# Ranked variants of a minibinder against a DUF4160 domain-containing protein

The target was a DUF4160 domain-containing protein from Pseudomonadota.

Target sequence: MNTIYRDGKVKISVYADHAPVHFHVRTPDGDSAVDLATMTELAGHANRKLLAKAITWALANRPVIQAEWDKLNGA

Starting binder sequence: SLAELLQNQREVAEIWQDMQRVNPIEIRQVKNEGAEAKRKGESGAVIAALIAEIPNALRILATIGRLLIENLKIEQAKYEAEKAANQ

The predicted pose of the binder on its target:
Amino acid sequence: MNTIYRDGKVKISVYADHAPVHFHVRTPDGDSAVDLATMTELAGHANRKLLAKAITWALANRPVIQAEWDKLNGA
Amino acid sequence: SLAELLQNQREVAEIWQDMQRVNPIEIRQVKNEGAEAKRKGESGAVIAALIAEIPNALRILATIGRLLIENLKIEQAKYEAEKAANQ
Repeated sequence: MNTIYRDGKVKISVYADHAPVHFHVRTPDGDSAVDLATMTELAGHANRKLLAKAITWALANRPVIQAEWDKLNGA
Repeated sequence: SLAELLQNQREVAEIWQDMQRVNPIEIRQVKNEGAEAKRKGESGAVIAALIAEIPNALRILATIGRLLIENLKIEQAKYEAEKAANQ
């Protein structure tokens, strides 16, 4: 697991895990897994405002997330 | 409290503004690629693939809007409950 973004109470982490390419949004109230290509919440119920903040960052920073995924998952 | 509600509204507005900056650039790029492909006479399959990216960008924008509206409703309800408890 590697945390690639922190802003206040919200963190984005990438894990060694199965496809599809996804990232985790971690908040004090809960976590969610989000598909990188579609920005669709795959699982979880992270804080709604913080999830929106995280997805906004992720949309602007897809290459950063993809590079970390590739590093951890052998691409 | 009212101060907490107003601070939350400001934070929501900032997130929405950031999303509008990021997402419109992505949509514009897809529209430009589609227009160029059409001008060059690209196949219908190529044009359809380029056009399919526009719904995804719009869906993401709607998703963020829904998350932020949900947050605003939760925070308004908290404020109203706090206000009622102080009567």

All structures and binding outcomes were computed, and none was tested by experiment.

## 1. I15→Y

I15→Y was evaluated, and the predicted verdict was a large loss. In helix 1 of the binder, I15 had packed against target K49, A52 and K53, whereas the tyrosine variant could not be placed reliably on the target. An aliphatic side chain probably suited this patch of alanine and lysine stems better than an aromatic ring.

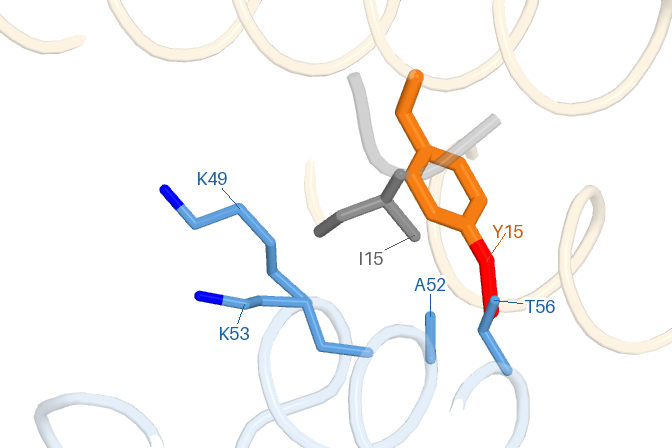
I15→Y, with the old side chain in gray, the new one in orange, and target K49, A52, K53 and T56 in blue. Each close-up shows one of several predicted models, with close polar atoms joined by dashes; some don't hold up in repeat predictions, and the text doesn't count them.

## 2. N56→S

The N56→S variant, modelled in complex with the target, seemed no different as a binder. N56, in binder helix 2, had only grazed target A37, T38 and R62, and serine made no persistent contact, so there was apparently little to lose. The working design kept asparagine.

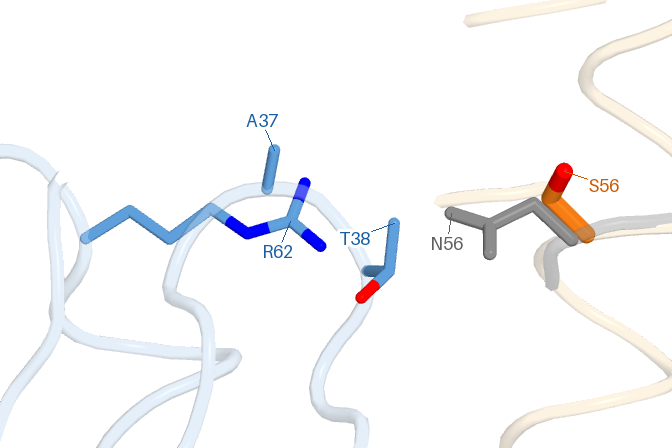
N56→S beside target A37, T38 and R62.

## 3. D18→P/L68→K

As for D18→P/L68→K, predicted binding ended up far worse. Binder D18 had brushed target T56 and binder L68 had rested on target A52, but the variant had no dependable binding position. Proline may have distorted helix 1, or lysine may have brought charge into a nonpolar contact; the two effects were not separated.

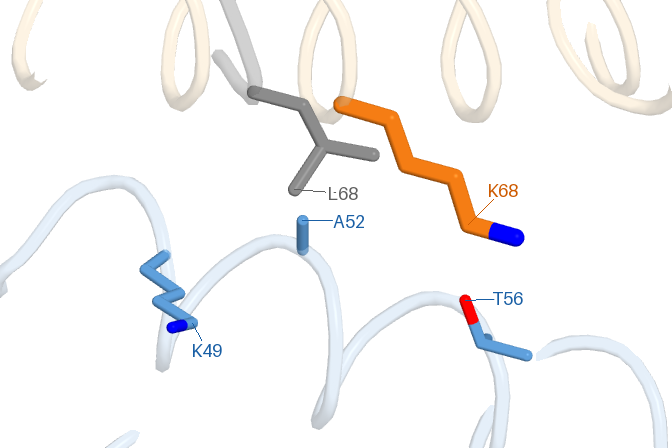
L68→K with target K49, A52 and T56.

## 4. L67→E

Due to L67→E, the modelled interaction was severely undermined. L67 of binder helix 2 had nestled against target R48, L51 and A52, and no convincing complex formed with glutamate. Burying a carboxylate beside leucine and alanine probably cost more than any attraction to the arginine could repay.

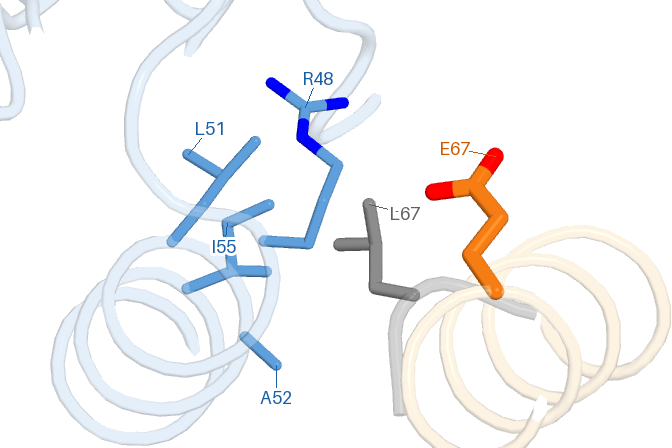
L67→E overlaid on the working design's pose, with target R48, L51, A52 and I55.

## 5. E70→Y

For E70→Y, the computed verdict was a large loss. Binder E70 had lain against target R48, and tyrosine left the binder's placement uncertain. Although no salt bridge had been seen, an acidic side chain may have complemented the arginine in a way that a neutral ring could not.

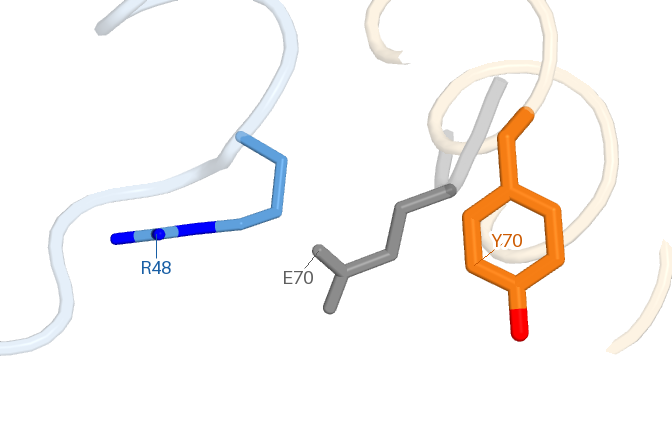
E70→Y overlaid on the working design's pose, with target R48.

## 6. N8→E

Modelled with the target, the N8→E variant appeared to be a weaker binder. N8 in binder helix 1 had hydrogen-bonded to target K49, while glutamate packed against that lysine and formed a salt bridge with it. These seemingly favorable contacts did not explain the loss.

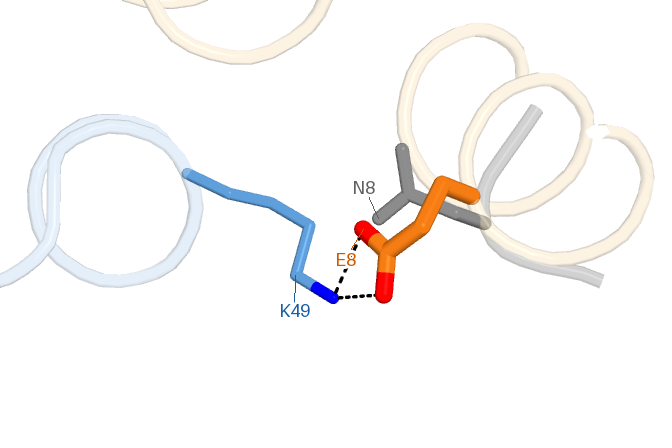
N8→E next to target K49.

## 7. D18→L/I60→L

With D18→L/I60→L, the binder was predicted to bind far worse. Binder L18 packed against target T56, which aspartate had only skimmed, and binder L60 retained isoleucine's contacts with target M39 and L59. The contacts offered no explanation, and neither mutation could be blamed individually.

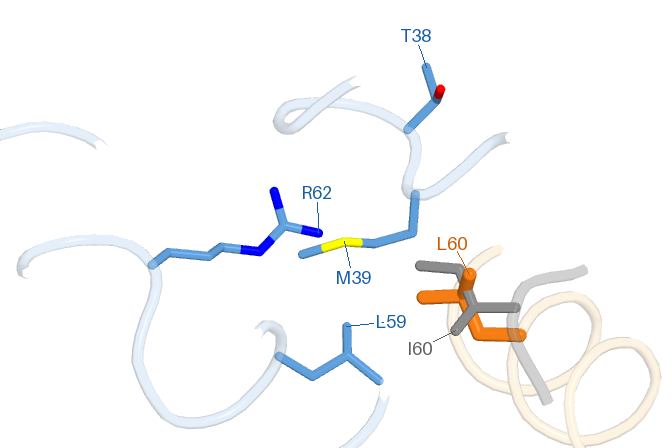
I60→L among target T38, M39, L59 and R62.

## 8. M19→A/N23→A

Owing to M19→A/N23→A, the predicted interaction was reinforced. In binder helix 1, M19 had pressed against target T56 and L59, and N23 against L59. The alanines only just reached T56 and L59, respectively, while binder I64 shifted its packing from target A52 to T56. Smaller side chains may have let the helices settle more comfortably, although neither mutation was tested alone. Both entered the working design.

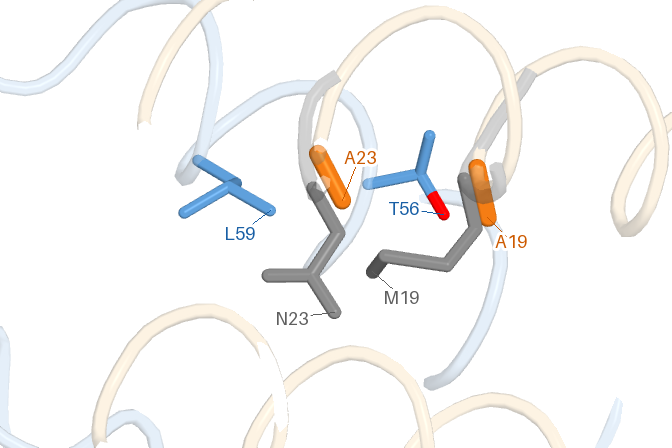
M19→A/N23→A opposite target T56 and L59.

## 9. I15→W

I15→W was assessed, and the predicted verdict was a loss. Tryptophan kept the contacts with target K49 and K53 but exchanged A52 for L50, and binder V22 gained a contact with target T56. As with tyrosine, an aromatic ring seemed a poorer match than isoleucine for the surface around target A52.

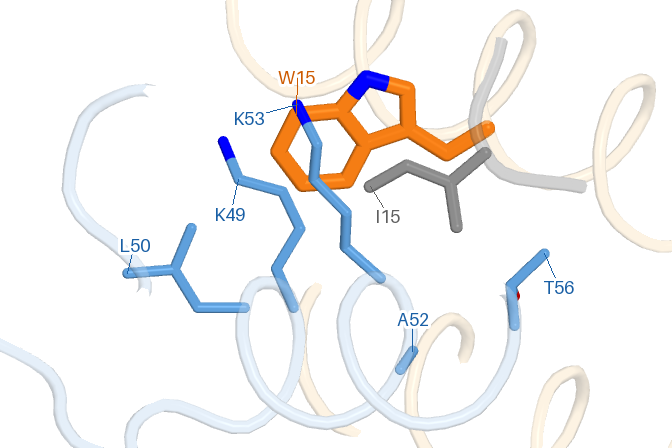
I15→W with target K49, L50, A52, K53 and T56.

## 10. E26→T

In the modelled complex, the E26→T variant was seemingly a stronger binder. E26 of binder helix 1 had leaned on target L59, which threonine touched only lightly. The benefit may have come from removing a charge beside a hydrophobic side chain. T26 was carried forward in the working design.

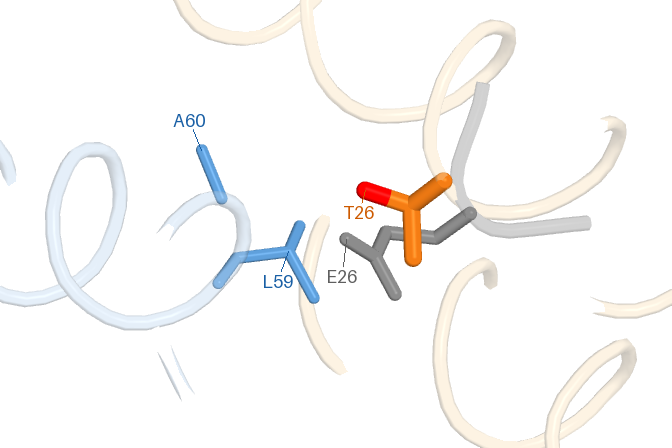
E26→T near target L59 and A60.

## 11. I60→Y

As for I60→Y, computed binding ended up worse. Tyrosine preserved isoleucine's packing against target T38, M39 and L59, added packing against R62, and hydrogen-bonded to R62 and the A37 backbone. However, binder N56 lost the hydrogen bond that it made to that backbone in the working design. The ring may have disturbed a site shaped for isoleucine, outweighing its extra contacts.

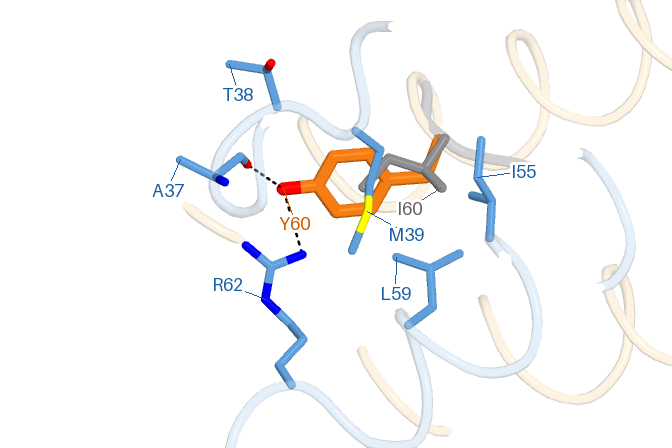
I60→Y among target A37, T38, M39, I55, L59 and R62.

## 12. D18→L/A23→K

Due to D18→L/A23→K, the predicted interaction was greatly weakened. Binder D18 by now packed against target T56, which leucine scarcely reached. Lysine gave up alanine's light contact with target L59, and binder N56 lost its bond to the target A37 backbone. Both variants containing D18→L thus fared badly, but each carried a second mutation, leaving the cause unresolved.

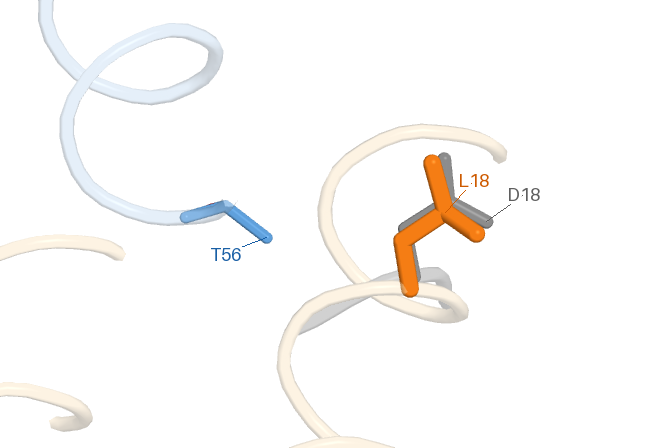
D18→L beside target T56.

## 13. R59→D

Evaluation of R59→D returned a predicted loss. R59 of binder helix 2 had packed against target T38 and hydrogen-bonded to its backbone, whereas aspartate held no lasting contact. The short, acidic side chain presumably could neither reach this target loop nor replace arginine as a hydrogen-bond donor.

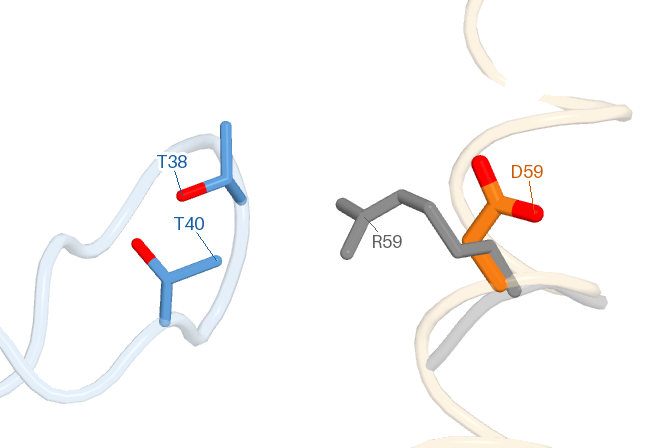
R59→D with target T38 and T40.

## 14. V12→K

The V12→K variant, modelled against the target, looked like a weaker binder. Valine and lysine both packed against target K49 from binder helix 1, so the contacts alone did not account for the difference. Repulsion between the two lysines was a plausible cause.

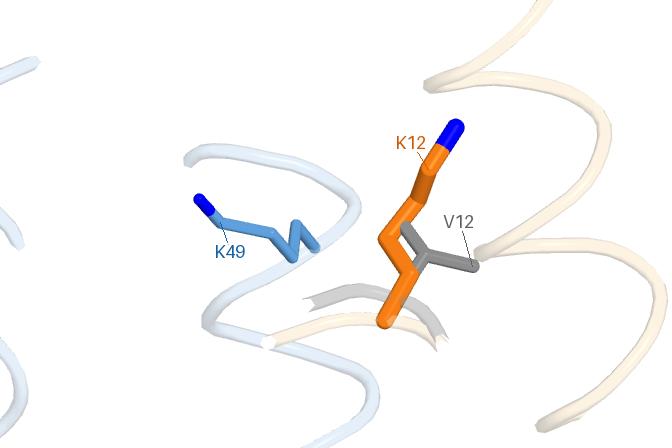
V12→K next to target K49.

## 15. I64→K

With I64→K, the binder was expected to bind far worse. I64 of binder helix 2 had sat against I55 and T56 on the target helix, and the lysine variant yielded no trustworthy arrangement of the two proteins. This largely nonpolar contact probably could not accommodate a buried charge.

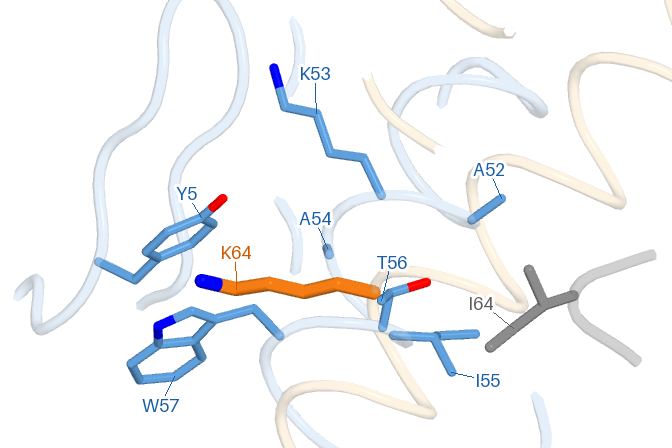
I64→K overlaid on the working design's pose, with target residues including A52, I55 and T56.

## 16. A19→H/V22→T

As a result of A19→H/V22→T, the computed interaction was badly undermined. Binder H19 only grazed target T56 and L59, and T22 lost valine's packing against target L59 and A60. In binder helix 2, I64 slipped from target T56 back to A52, I60 left target T38, and N56 lost its bond to target A37. Renewed bulk at position 19, polarity at position 22, or both may have unseated the binder.

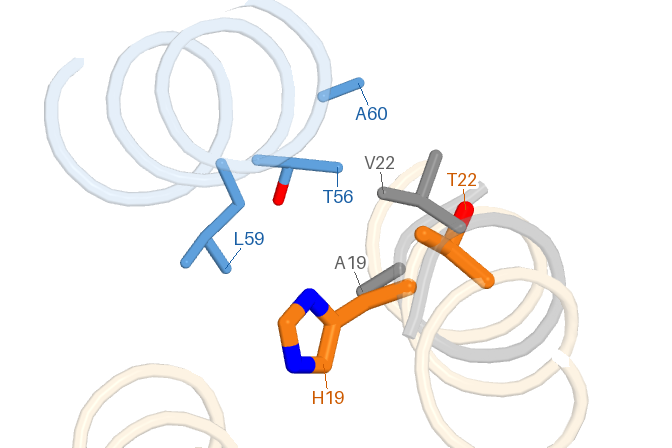
A19→H/V22→T opposite target T56, L59 and A60.

## 17. A57→I

A57→I was evaluated, and the predicted verdict was a gain. A57 of binder helix 2 had made no consistent contact, while isoleucine reached target L59 and packed against it. The larger aliphatic side chain likely extended the hydrophobic cover over that leucine. I57 joined the working design.

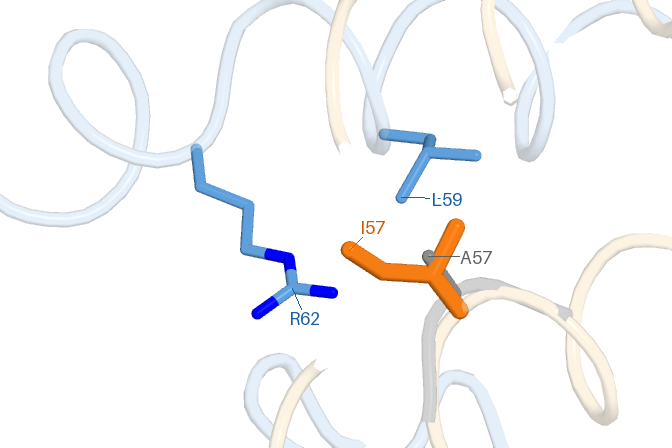
A57→I near target L59 and R62.

## 18. E53→A

Modelled in the complex, the E53→A variant was apparently a weaker binder. E53 of binder helix 2 had formed a salt bridge with target R62, and alanine did not stay in touch with the target. This suggested that the charge pair helped hold the complex together.

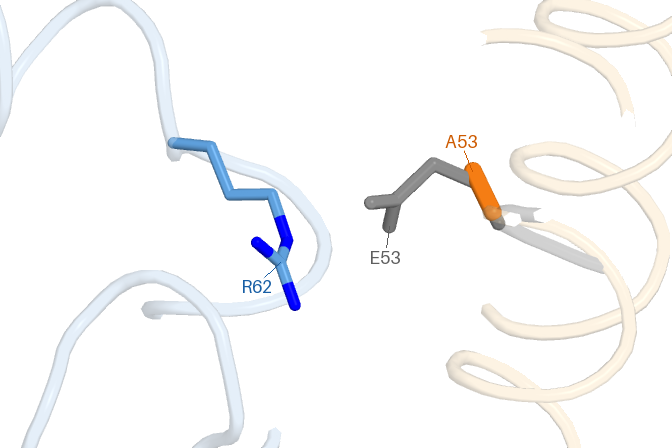
E53→A beside target R62.

## 19. N56→Y/T63→R

As for N56→Y/T63→R, predicted binding ended up far worse. Binder N56 had hydrogen-bonded to the target A37 backbone, and binder T63 had lightly touched target M39. The variant adopted no well-defined binding position. Either larger side chain could have crowded the target loop, but their effects could not be told apart.

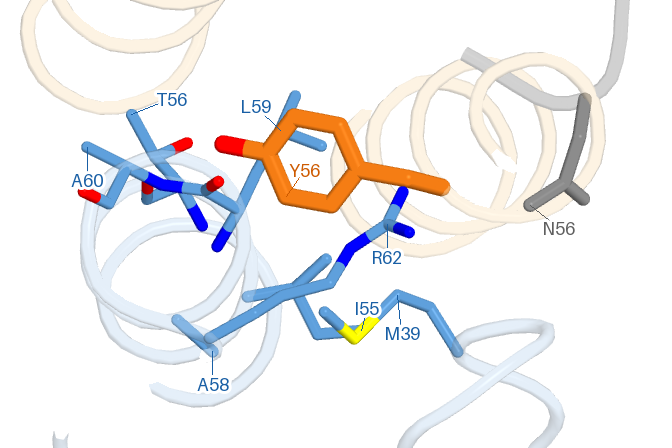
N56→Y overlaid on the working design's pose, with target residues including M39, L59 and R62.

## Final design and interface preferences

The best design was variant 17, which carried M19→A/N23→A/E26→T/A57→I. Its interface was modelled with confidence, and it was predicted to bind far better than the starting design.

Final binder sequence: SLAELLQNQREVAEIWQDAQRVAPITIRQVKNEGAEAKRKGESGAVIAALIAEIPNILRILATIGRLLIENLKIEQAKYEAEKAANQ

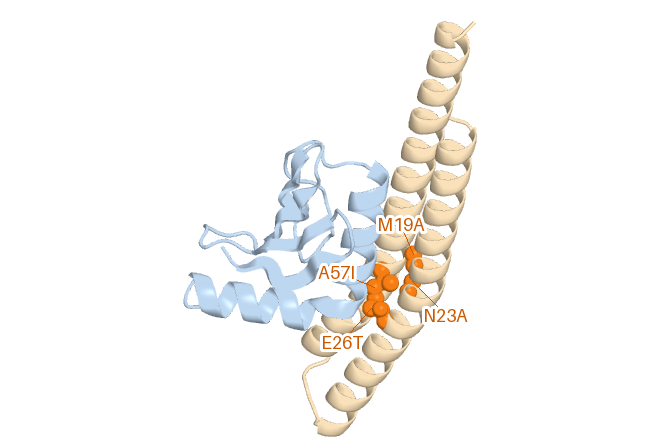
The final complex, with the target in pale blue, the binder in pale orange, and side chains that differ from the start as orange spheres.

The predictions favored an aliphatic binder face along the target helix. Binder I15, L67 and L68 surrounded target A52, and I64 covered target I55 and T56. Binder V22, I57 and I60 converged on target L59, against which T26 also packed in the final model. Alanines at binder positions 19 and 23 were preferred as a pair, as was a small, uncharged residue at 26.

Around this core, the models favored polar partners for the target's basic residues and loop backbone. Binder N8, E11 and N71 met target K49, with E11 forming a salt bridge, while the acidic E70 and E53 met target R48 and R62, respectively. Binder R59 and N56 hydrogen-bonded to the target backbone at T38 and A37, although serine had been tolerated at 56 before that bond appeared.

The predictions disfavored charge at binder positions 64 and 67, aromatic rings at 15, 60 and 70, lysine at 12, acids at 8 and 59, and removal of the acid at 53. Replacing binder D18 also fared badly, though it was only tested alongside other mutations. Overall, matching side-chain size and polarity to each site appeared to matter more for predicted binding than adding contacts.